The target was naphthalene 1,2-dioxygenase from Pseudomonadota, possibly just one domain of it.

Target sequence: MSQPTAQKPKRWQYLIDVASLEPNDATPVELGNRVMAVYDTNEGIFVSDARCTHAGANLCDGYFDGKYIECPLHQGLFDATTGKAVAAPVTRNLRLYENRTVDGKLQILV

Starting nanobody, numbered sequentially along the chain: QVQLVESGGGLVQPGRSLRLSCAASGYTRPIKYMAWYRQAPGKQRELVASIYATGYTNYADSVKGRFTISRDNGKNTVYLQMNSLKPEDTAVYYCNVNLLDYWGQGTQVTVSS

Predicted starting complex, target first:
């Protein structure tokens, strides 16, 4: 008995117009049943799930210094440009989604 | 703790207008996003309109051209002007801030002859 094992092809999904983003901050964006965090940094735009990996708080409600996003619940810290957990209590990294901007429209590869 | 208070609902005839308002209190962080959702009996809550602090707005296809979202940043208040109301607009309307999982009691809108 055989089954196809091919991974479903990823595609570019529209997320938000770049002009809607809060400058130098994290902007919450709805995508279906999910909430994404879009970080406007001095290194560019980065995108993760908004849900903190420790306790599920919305990261967009946390303090952002332009590179690091603090989880609002227990003050764990992530590097928004890499997704890495950098301060306790967080230990699991955020997933960053590959992104691009086409005609002012931010898209992520999902 | 944040409190969301929706108001302005009522019973109206098709083709009439209503204006909803929602005040957010007890919330001390920047409000970057405000929105209206609605839920009819037996259905999931759905987005109606949203507005970002930058001024950008989005609308469900079913309400484009009839509804207008606006906000007063000085009062942390969001409004929904609902024109040309249809029976299909009948629902409890809820506001939301920053896509947080906090919901008020909502305000009932009933469009019926």
């Amino acid at each position: 008995m055989s089954q196809p094992t091919a991974q479903k092809p990823k595609r570019w999904q529209y997320l938000i117009d770049v002009a809607s983003l809060e400058p130098n901050d994290a902007t919450p964006v709805e995508l279906g049943n999910r909430v994404m965090a879009v970080y406007d940094t001095n290194e560019g735009i980065f995108v993760s799930d908004a849900r903190c990996t420790h306790a599920g708080a919305n990261l967009c409600d946390g303090y952002f210094d332009g590179k690091y996003i603090e989880c609002p619940l227990h003050q764990g810290l992530f590097d928004a440009t890499t997704g890495k957990a950098v301060a306790a209590p967080v230990t699991r990294n955020l997933r960053l989604y590959e992104n691009r901007t086409v005609d002012g429209k931010l898209q992520i590869l999902v | 703790q944040v409190q969301l208070v929706e108001s302005g609902g009522g019973l109206v005839q098709p083709g009439r207008s209503l204006r909803l308002s929602c005040a957010a209190s007890g919330y001390t962080r920047p409000i970057k996003y405000m929105a209206w959702y609605r839920q009819a009996p037996g259905k999931q809550r759905e987005l109606v309109a949203s507005i970002y602090a930058t001024g950008y707005t989005n609308y469900a296809d079913s309400v484009k051209g009839r509804f207008t979202i606006s906000r007063d940043n000085g009062k942390n208040t969001v409004y929904l002007q609902m024109n040309s109301l249809k029976p299909e607009d009948t629902a409890v309307y809820y506001c939301n801030v920053n896509l947080l999982d906090y919901w008020g009691q909502g305000t009932q809108v009933t469009v019926s002859s």

All structures and binding outcomes here were predicted by computer, not measured.

In the first trial, the L99→I variant was predicted to be a much weaker binder than the starting design, which served as the reference. The binder's L99, in CDR3, had rested against target strand residues P28, V29, E30 and V35. With isoleucine, no reliable complex emerged. The two side chains are equally large and hydrophobic, so branching closer to the backbone may have spoiled the fit.

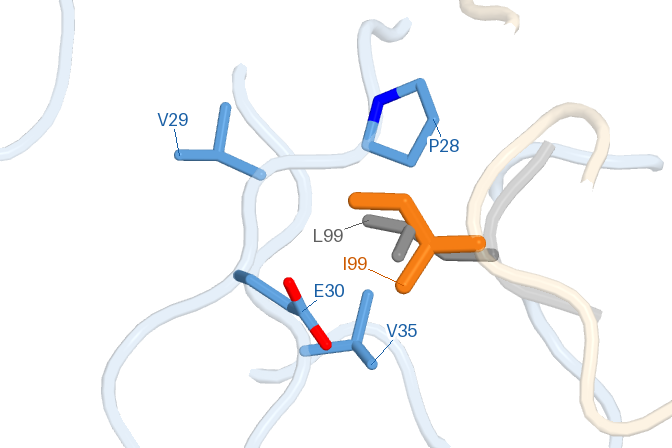
L99→I beside target P28, V29, E30 and V35, with the old side chain gray, the new one orange and target residues blue. These views use one predicted model apiece and draw its polar contacts as dashes; the description keeps to bonds found in a majority of the models.

As far as predicted binding went, Y56→F was detrimental. This CDR2 tyrosine had leaned on target S20, and phenylalanine kept that contact while also reaching target D17. A ring without its hydroxyl may be a poor neighbor for an aspartate.

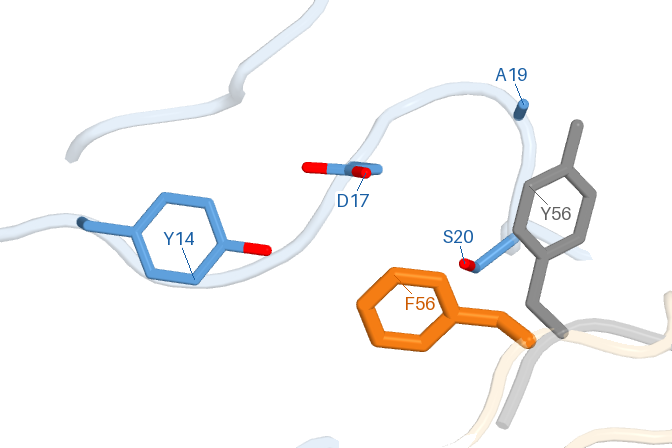
Y56→F near target Y14, D17, A19 and S20.

The binder carrying L99→G fell far below the reference in predicted binding. Glycine removed the side chain that had covered target P28, V29, E30 and V35, and the binder found no dependable pose. Together with the isoleucine result, this suggested a need for both leucine's bulk and its shape.

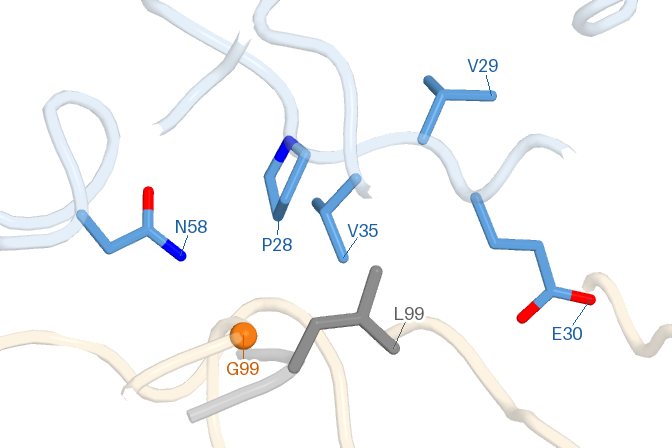
L99→G near target P28, V29, E30, V35 and N58.

With N98→A included, the binder was expected to underperform the reference badly. This CDR3 asparagine had only grazed target P28, N58 and D61, yet alanine left the complex unresolved. Such light contacts hardly explained the loss, though the amide may have helped to shape the loop.

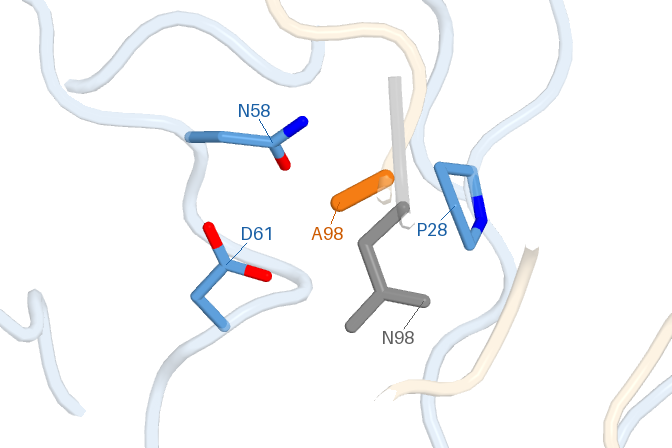
N98→A beside target P28, N58 and D61.

The predicted effect of Y27→V was a decrease in binding. The CDR1 tyrosine had formed a hydrogen bond with target D61, whereas valine, short and nonpolar, made no lasting contact.

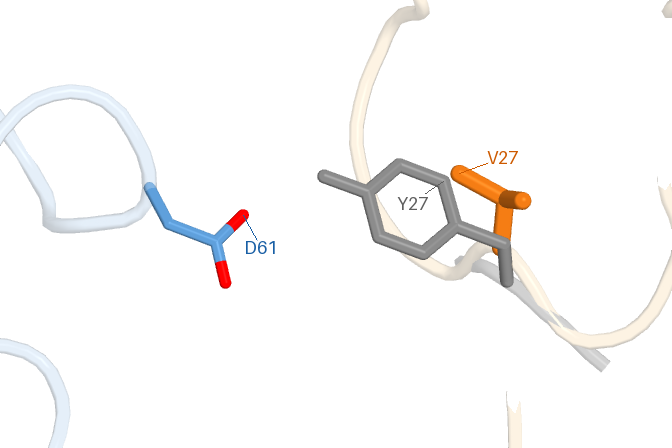
Y27→V near target D61.

Set against the reference, the L100→N variant was predicted to be a stronger binder. The CDR3 leucine had simply lain against target N58. Asparagine preserved that contact and added hydrogen bonds to target N58 and D61, suggesting that an amide suited this polar patch better.

Nearby, the binder's N98 gained contact with target P28 and a hydrogen bond to target D61, while the binder's R29 shifted its packing from target D61 to Y63. This variant became the reference.

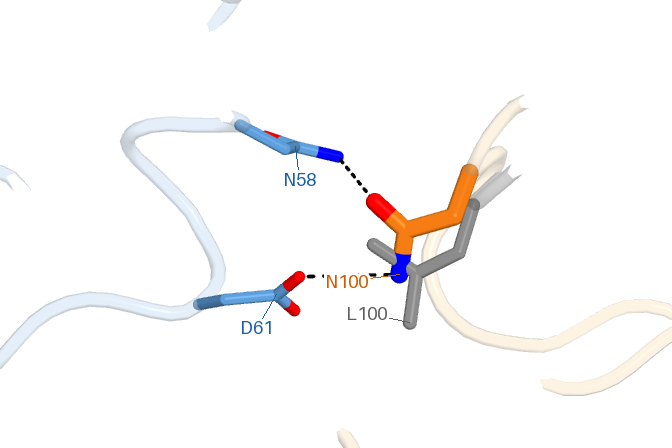
L100→N beside target N58 and D61.

In terms of computed binding, A53→H was beneficial. Both alanine and histidine only brushed target E22 from CDR2, so direct contact did not account for the gain. The benefit may have been indirect, since the binder's K32 now nestled against target D25 and its T54 against target E22. H53 joined N100 in the reference.

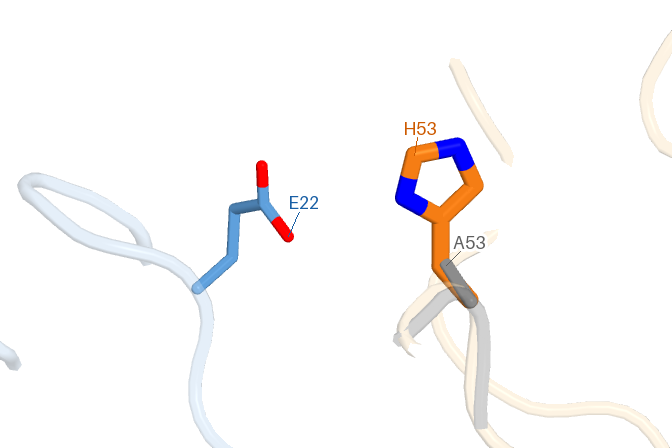
A53→H near target E22.

The design bearing Y27→E underperformed the reference in predicted binding. By now the tyrosine was only at the edge of target D61, and glutamate held no stable contact, perhaps because like charges repel. The binder's R29 also slid from target Y63 back to D61, and its N98 lost packing against target P28.

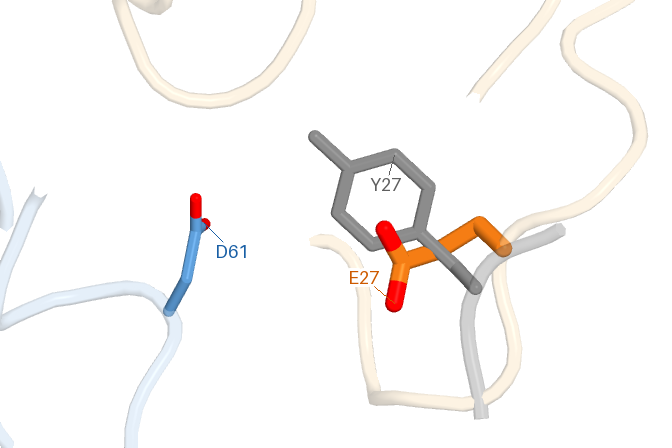
Y27→E near target D61.

With Y33→E in place, the binder was expected to trail the reference by a wide margin. This CDR1 tyrosine had scarcely met target P28, but glutamate gave no trustworthy pose. The ring may have supported neighboring binder residues, or the added negative charge may have been unwelcome near an acidic surface.

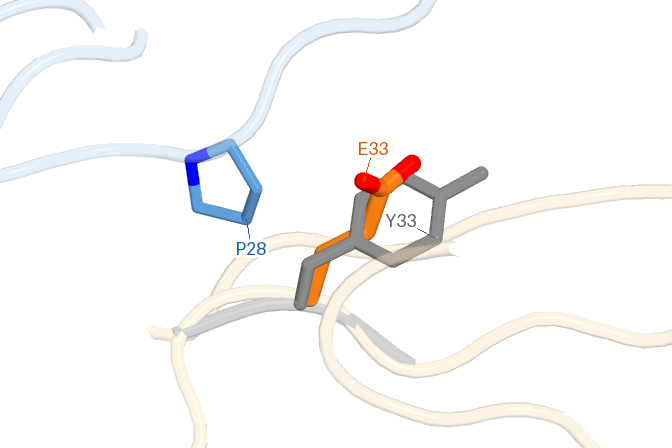
Y33→E near target P28, with the variant laid onto the earlier design's pose.

For R29→K, the computed change in binding was a large decrease. The CDR1 arginine had lain along target G62 and Y63. Lysine lost that packing and made a hydrogen bond to the G62 backbone instead. Keeping the positive charge was evidently not enough.

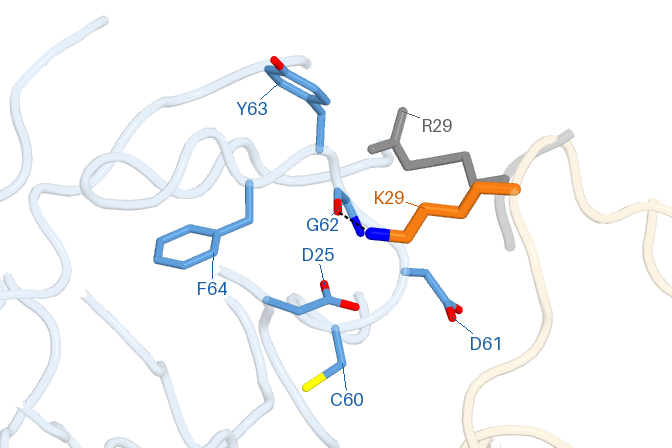
R29→K near target D25, C60, D61, G62, Y63 and F64.

The Y102→F variant was predicted to bind about as well as the reference. Neither ring at this CDR3 position engaged the target consistently, so the hydroxyl appeared dispensable. The reference kept its tyrosine.

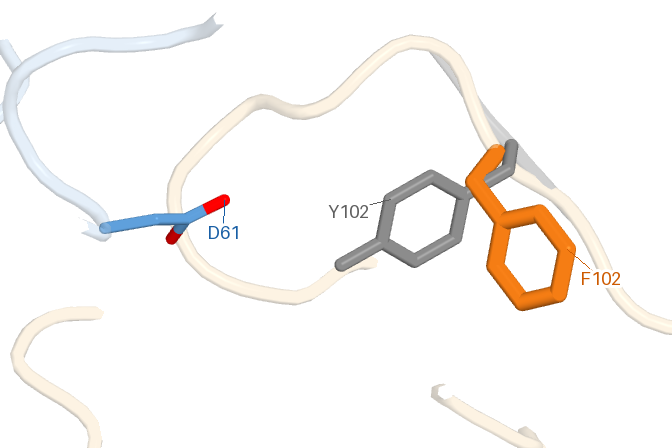
Y102→F, with target D61 drawn.

As far as predicted binding was concerned, R29→N was neutral. Asparagine gave up packing on target G62 but stayed against Y63 and formed a hydrogen bond to the D61 backbone. The binder's K32 meanwhile lost its bond to the target C60 backbone. These changes may have balanced out, and position 29 did not seem to need a charge. Arginine was retained.

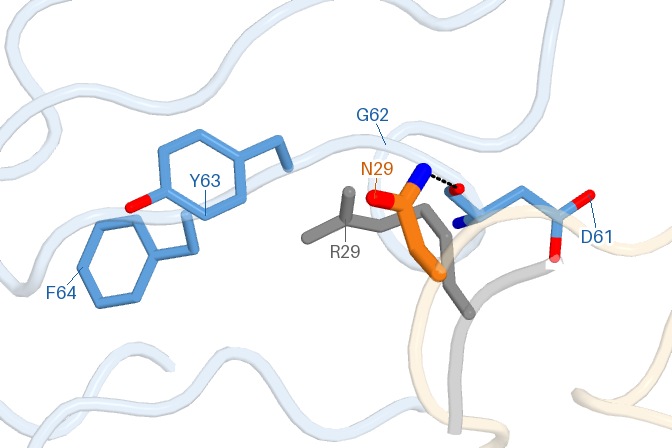
R29→N beside target D61, G62, Y63 and F64.

The binder carrying Y52→N lagged far behind the reference in predicted binding. The CDR2 tyrosine had pressed against target I16 and T27 while hydrogen bonding to the P28 backbone. Asparagine yielded no convincing complex, probably because it lacked both the ring's surface and its reach.

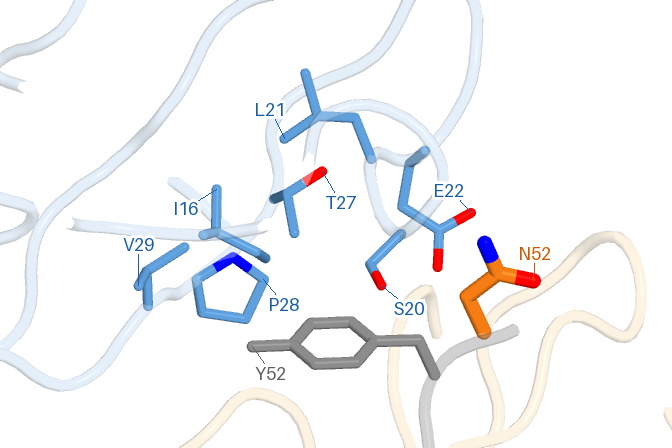
Y52→N among target I16, S20, L21, E22, T27, P28 and V29.

Once N100→L was included, the binder was expected to do far worse than the reference. The restored leucine touched target N58 and D61 but could form neither of the amide's hydrogen bonds. The binder's R29, K32 and T54 also lost packing against target Y63, D25 and E22, respectively. New bonds from the binder's Y27 and R29 to target D61 did not compensate, which strengthened the case for a polar residue at position 100.

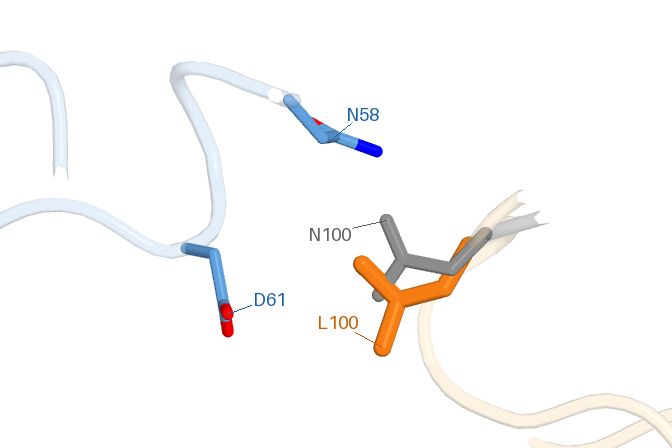
N100→L beside target N58 and D61.

The modelled effect of H53→R was a steep drop in binding. Histidine had made only glancing contact with target E22, and arginine produced no settled pose despite offering an opposite charge. The contacts left this unexplained, although the longer side chain may not have fitted.

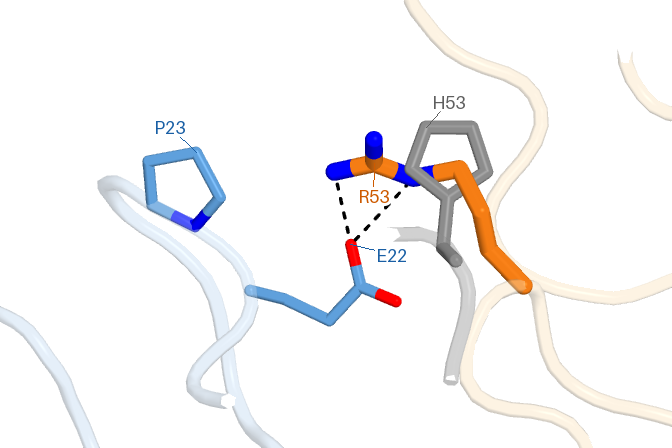
H53→R near target E22 and P23.

Compared with the reference, the N98→F variant was predicted to be a much weaker binder. The asparagine now sat against target P28 and hydrogen bonded to target D61, with a further bond to target N58 involving backbone. Phenylalanine gave no credible complex. Since alanine had done likewise, the site seemed to call for a compact polar side chain.

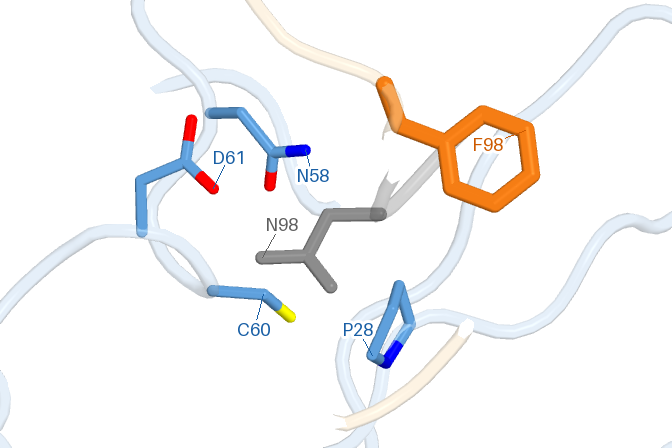
N98→F near target P28, N58, C60 and D61, with the variant laid onto the earlier design's pose.

For computed binding, Y56→G was beneficial. In this reference, the tyrosine had contacted target D17 and S20 and hydrogen bonded to D17, whereas glycine merely skimmed S20. Elsewhere, the binder's Y52 gained packing on target S20, its K32 reached target E22, and its R29 bonded to the target D61 backbone, although its T54 lost packing on E22.

Removing the ring may have let CDR2 settle more favorably, a freedom that phenylalanine would not have offered. G56 was carried into the reference alongside H53 and N100.

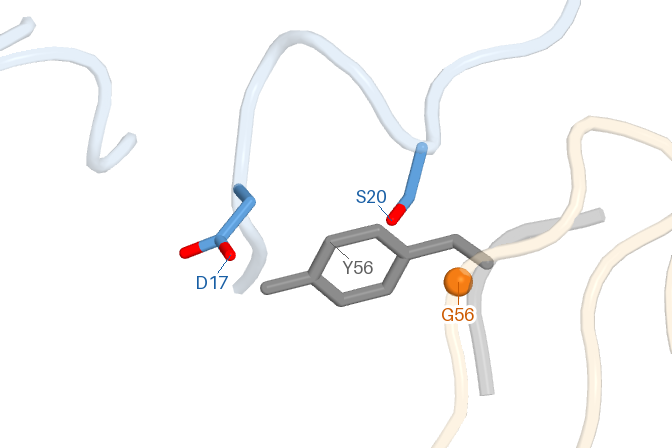
Y56→G near target D17 and S20.

The design bearing R29→Y roughly matched the reference in predicted binding. Arginine had by now been hydrogen bonding to the backbone of target D61 and G62, and tyrosine traded those bonds for packing on G62 and Y63. The loop apparently accepted either arrangement, though this left the size of the lysine penalty unclear. Arginine again stayed.

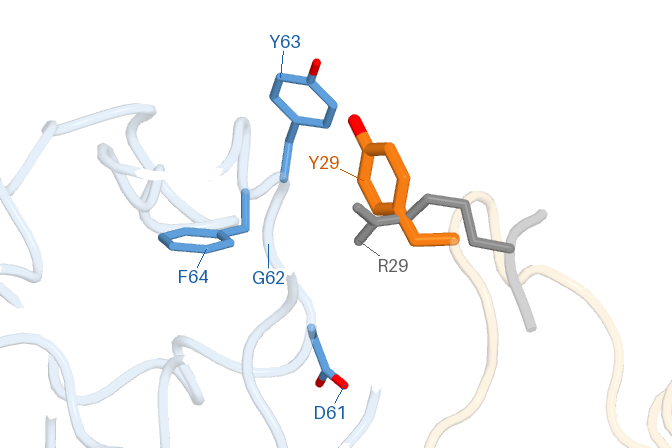
R29→Y beside target D61, G62, Y63 and F64.

With T54→D present, the binder was expected to fall well short of the reference. The CDR2 threonine had rested on target S20 and hydrogen bonded to its backbone. Aspartate lost both interactions and only fringed target A19 and S20. Unlike a hydroxyl, a carboxylate cannot donate a hydrogen bond, and its charge may also have been disfavored near target E22.

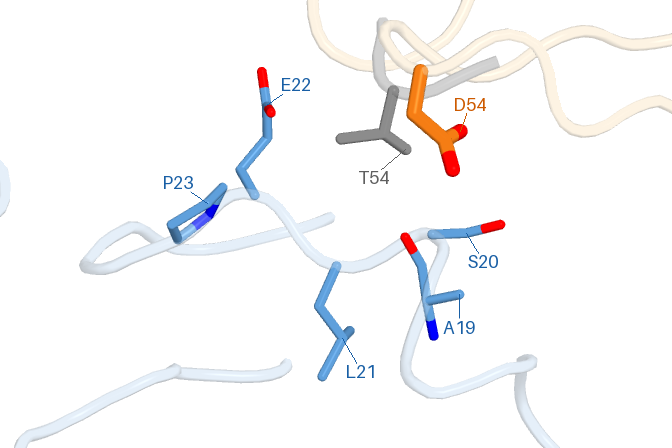
T54→D near target A19, S20, L21, E22 and P23.

The best design overall carried A53→H + Y56→G + L100→N. It was predicted to bind far better than the start, with a confidently modelled interface in which the binder's H53 now touched and hydrogen bonded to target E22.

Final sequence: QVQLVESGGGLVQPGRSLRLSCAASGYTRPIKYMAWYRQAPGKQRELVASIYHTGGTNYADSVKGRFTISRDNGKNTVYLQMNSLKPEDTAVYYCNVNLNDYWGQGTQVTVSS

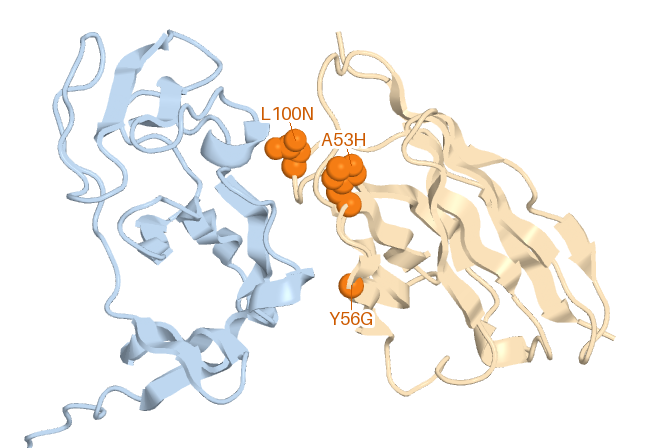
The whole final complex, with the target pale blue, the binder pale orange and side chains that differ from the start as orange spheres.

Against this target, the predictions favored two well-fitted hydrophobic anchors. The binder's L99 covered target P28, V29, E30 and V35, while its Y52 lay against target I16, S20 and T27 and bonded to the P28 backbone. Beside them, target N58 and D61 were best served by asparagines at binder positions 98 and 100.

In CDR2, the predictions preferred histidine at 53 beside target E22, threonine at 54 against target S20, and glycine over an aromatic ring at 56. In CDR1, they favored keeping the tyrosines at 27 and 33. The binder's K32 formed a salt bridge with target D25 and bonds to the A26 and C60 backbone, but was never mutated, so its importance remained an inference. Binder position 29 accepted arginine, asparagine or tyrosine, and position 102 accepted phenylalanine.

The changes predicted to be worth avoiding were shrinking or reshaping the anchors, putting nonpolar residues at 98 or 100, and adding acidic side chains at 27, 33 or 54. Positive charge alone was no remedy on this acidic surface, since lysine at 29 and arginine at 53 both sharply lowered predicted binding.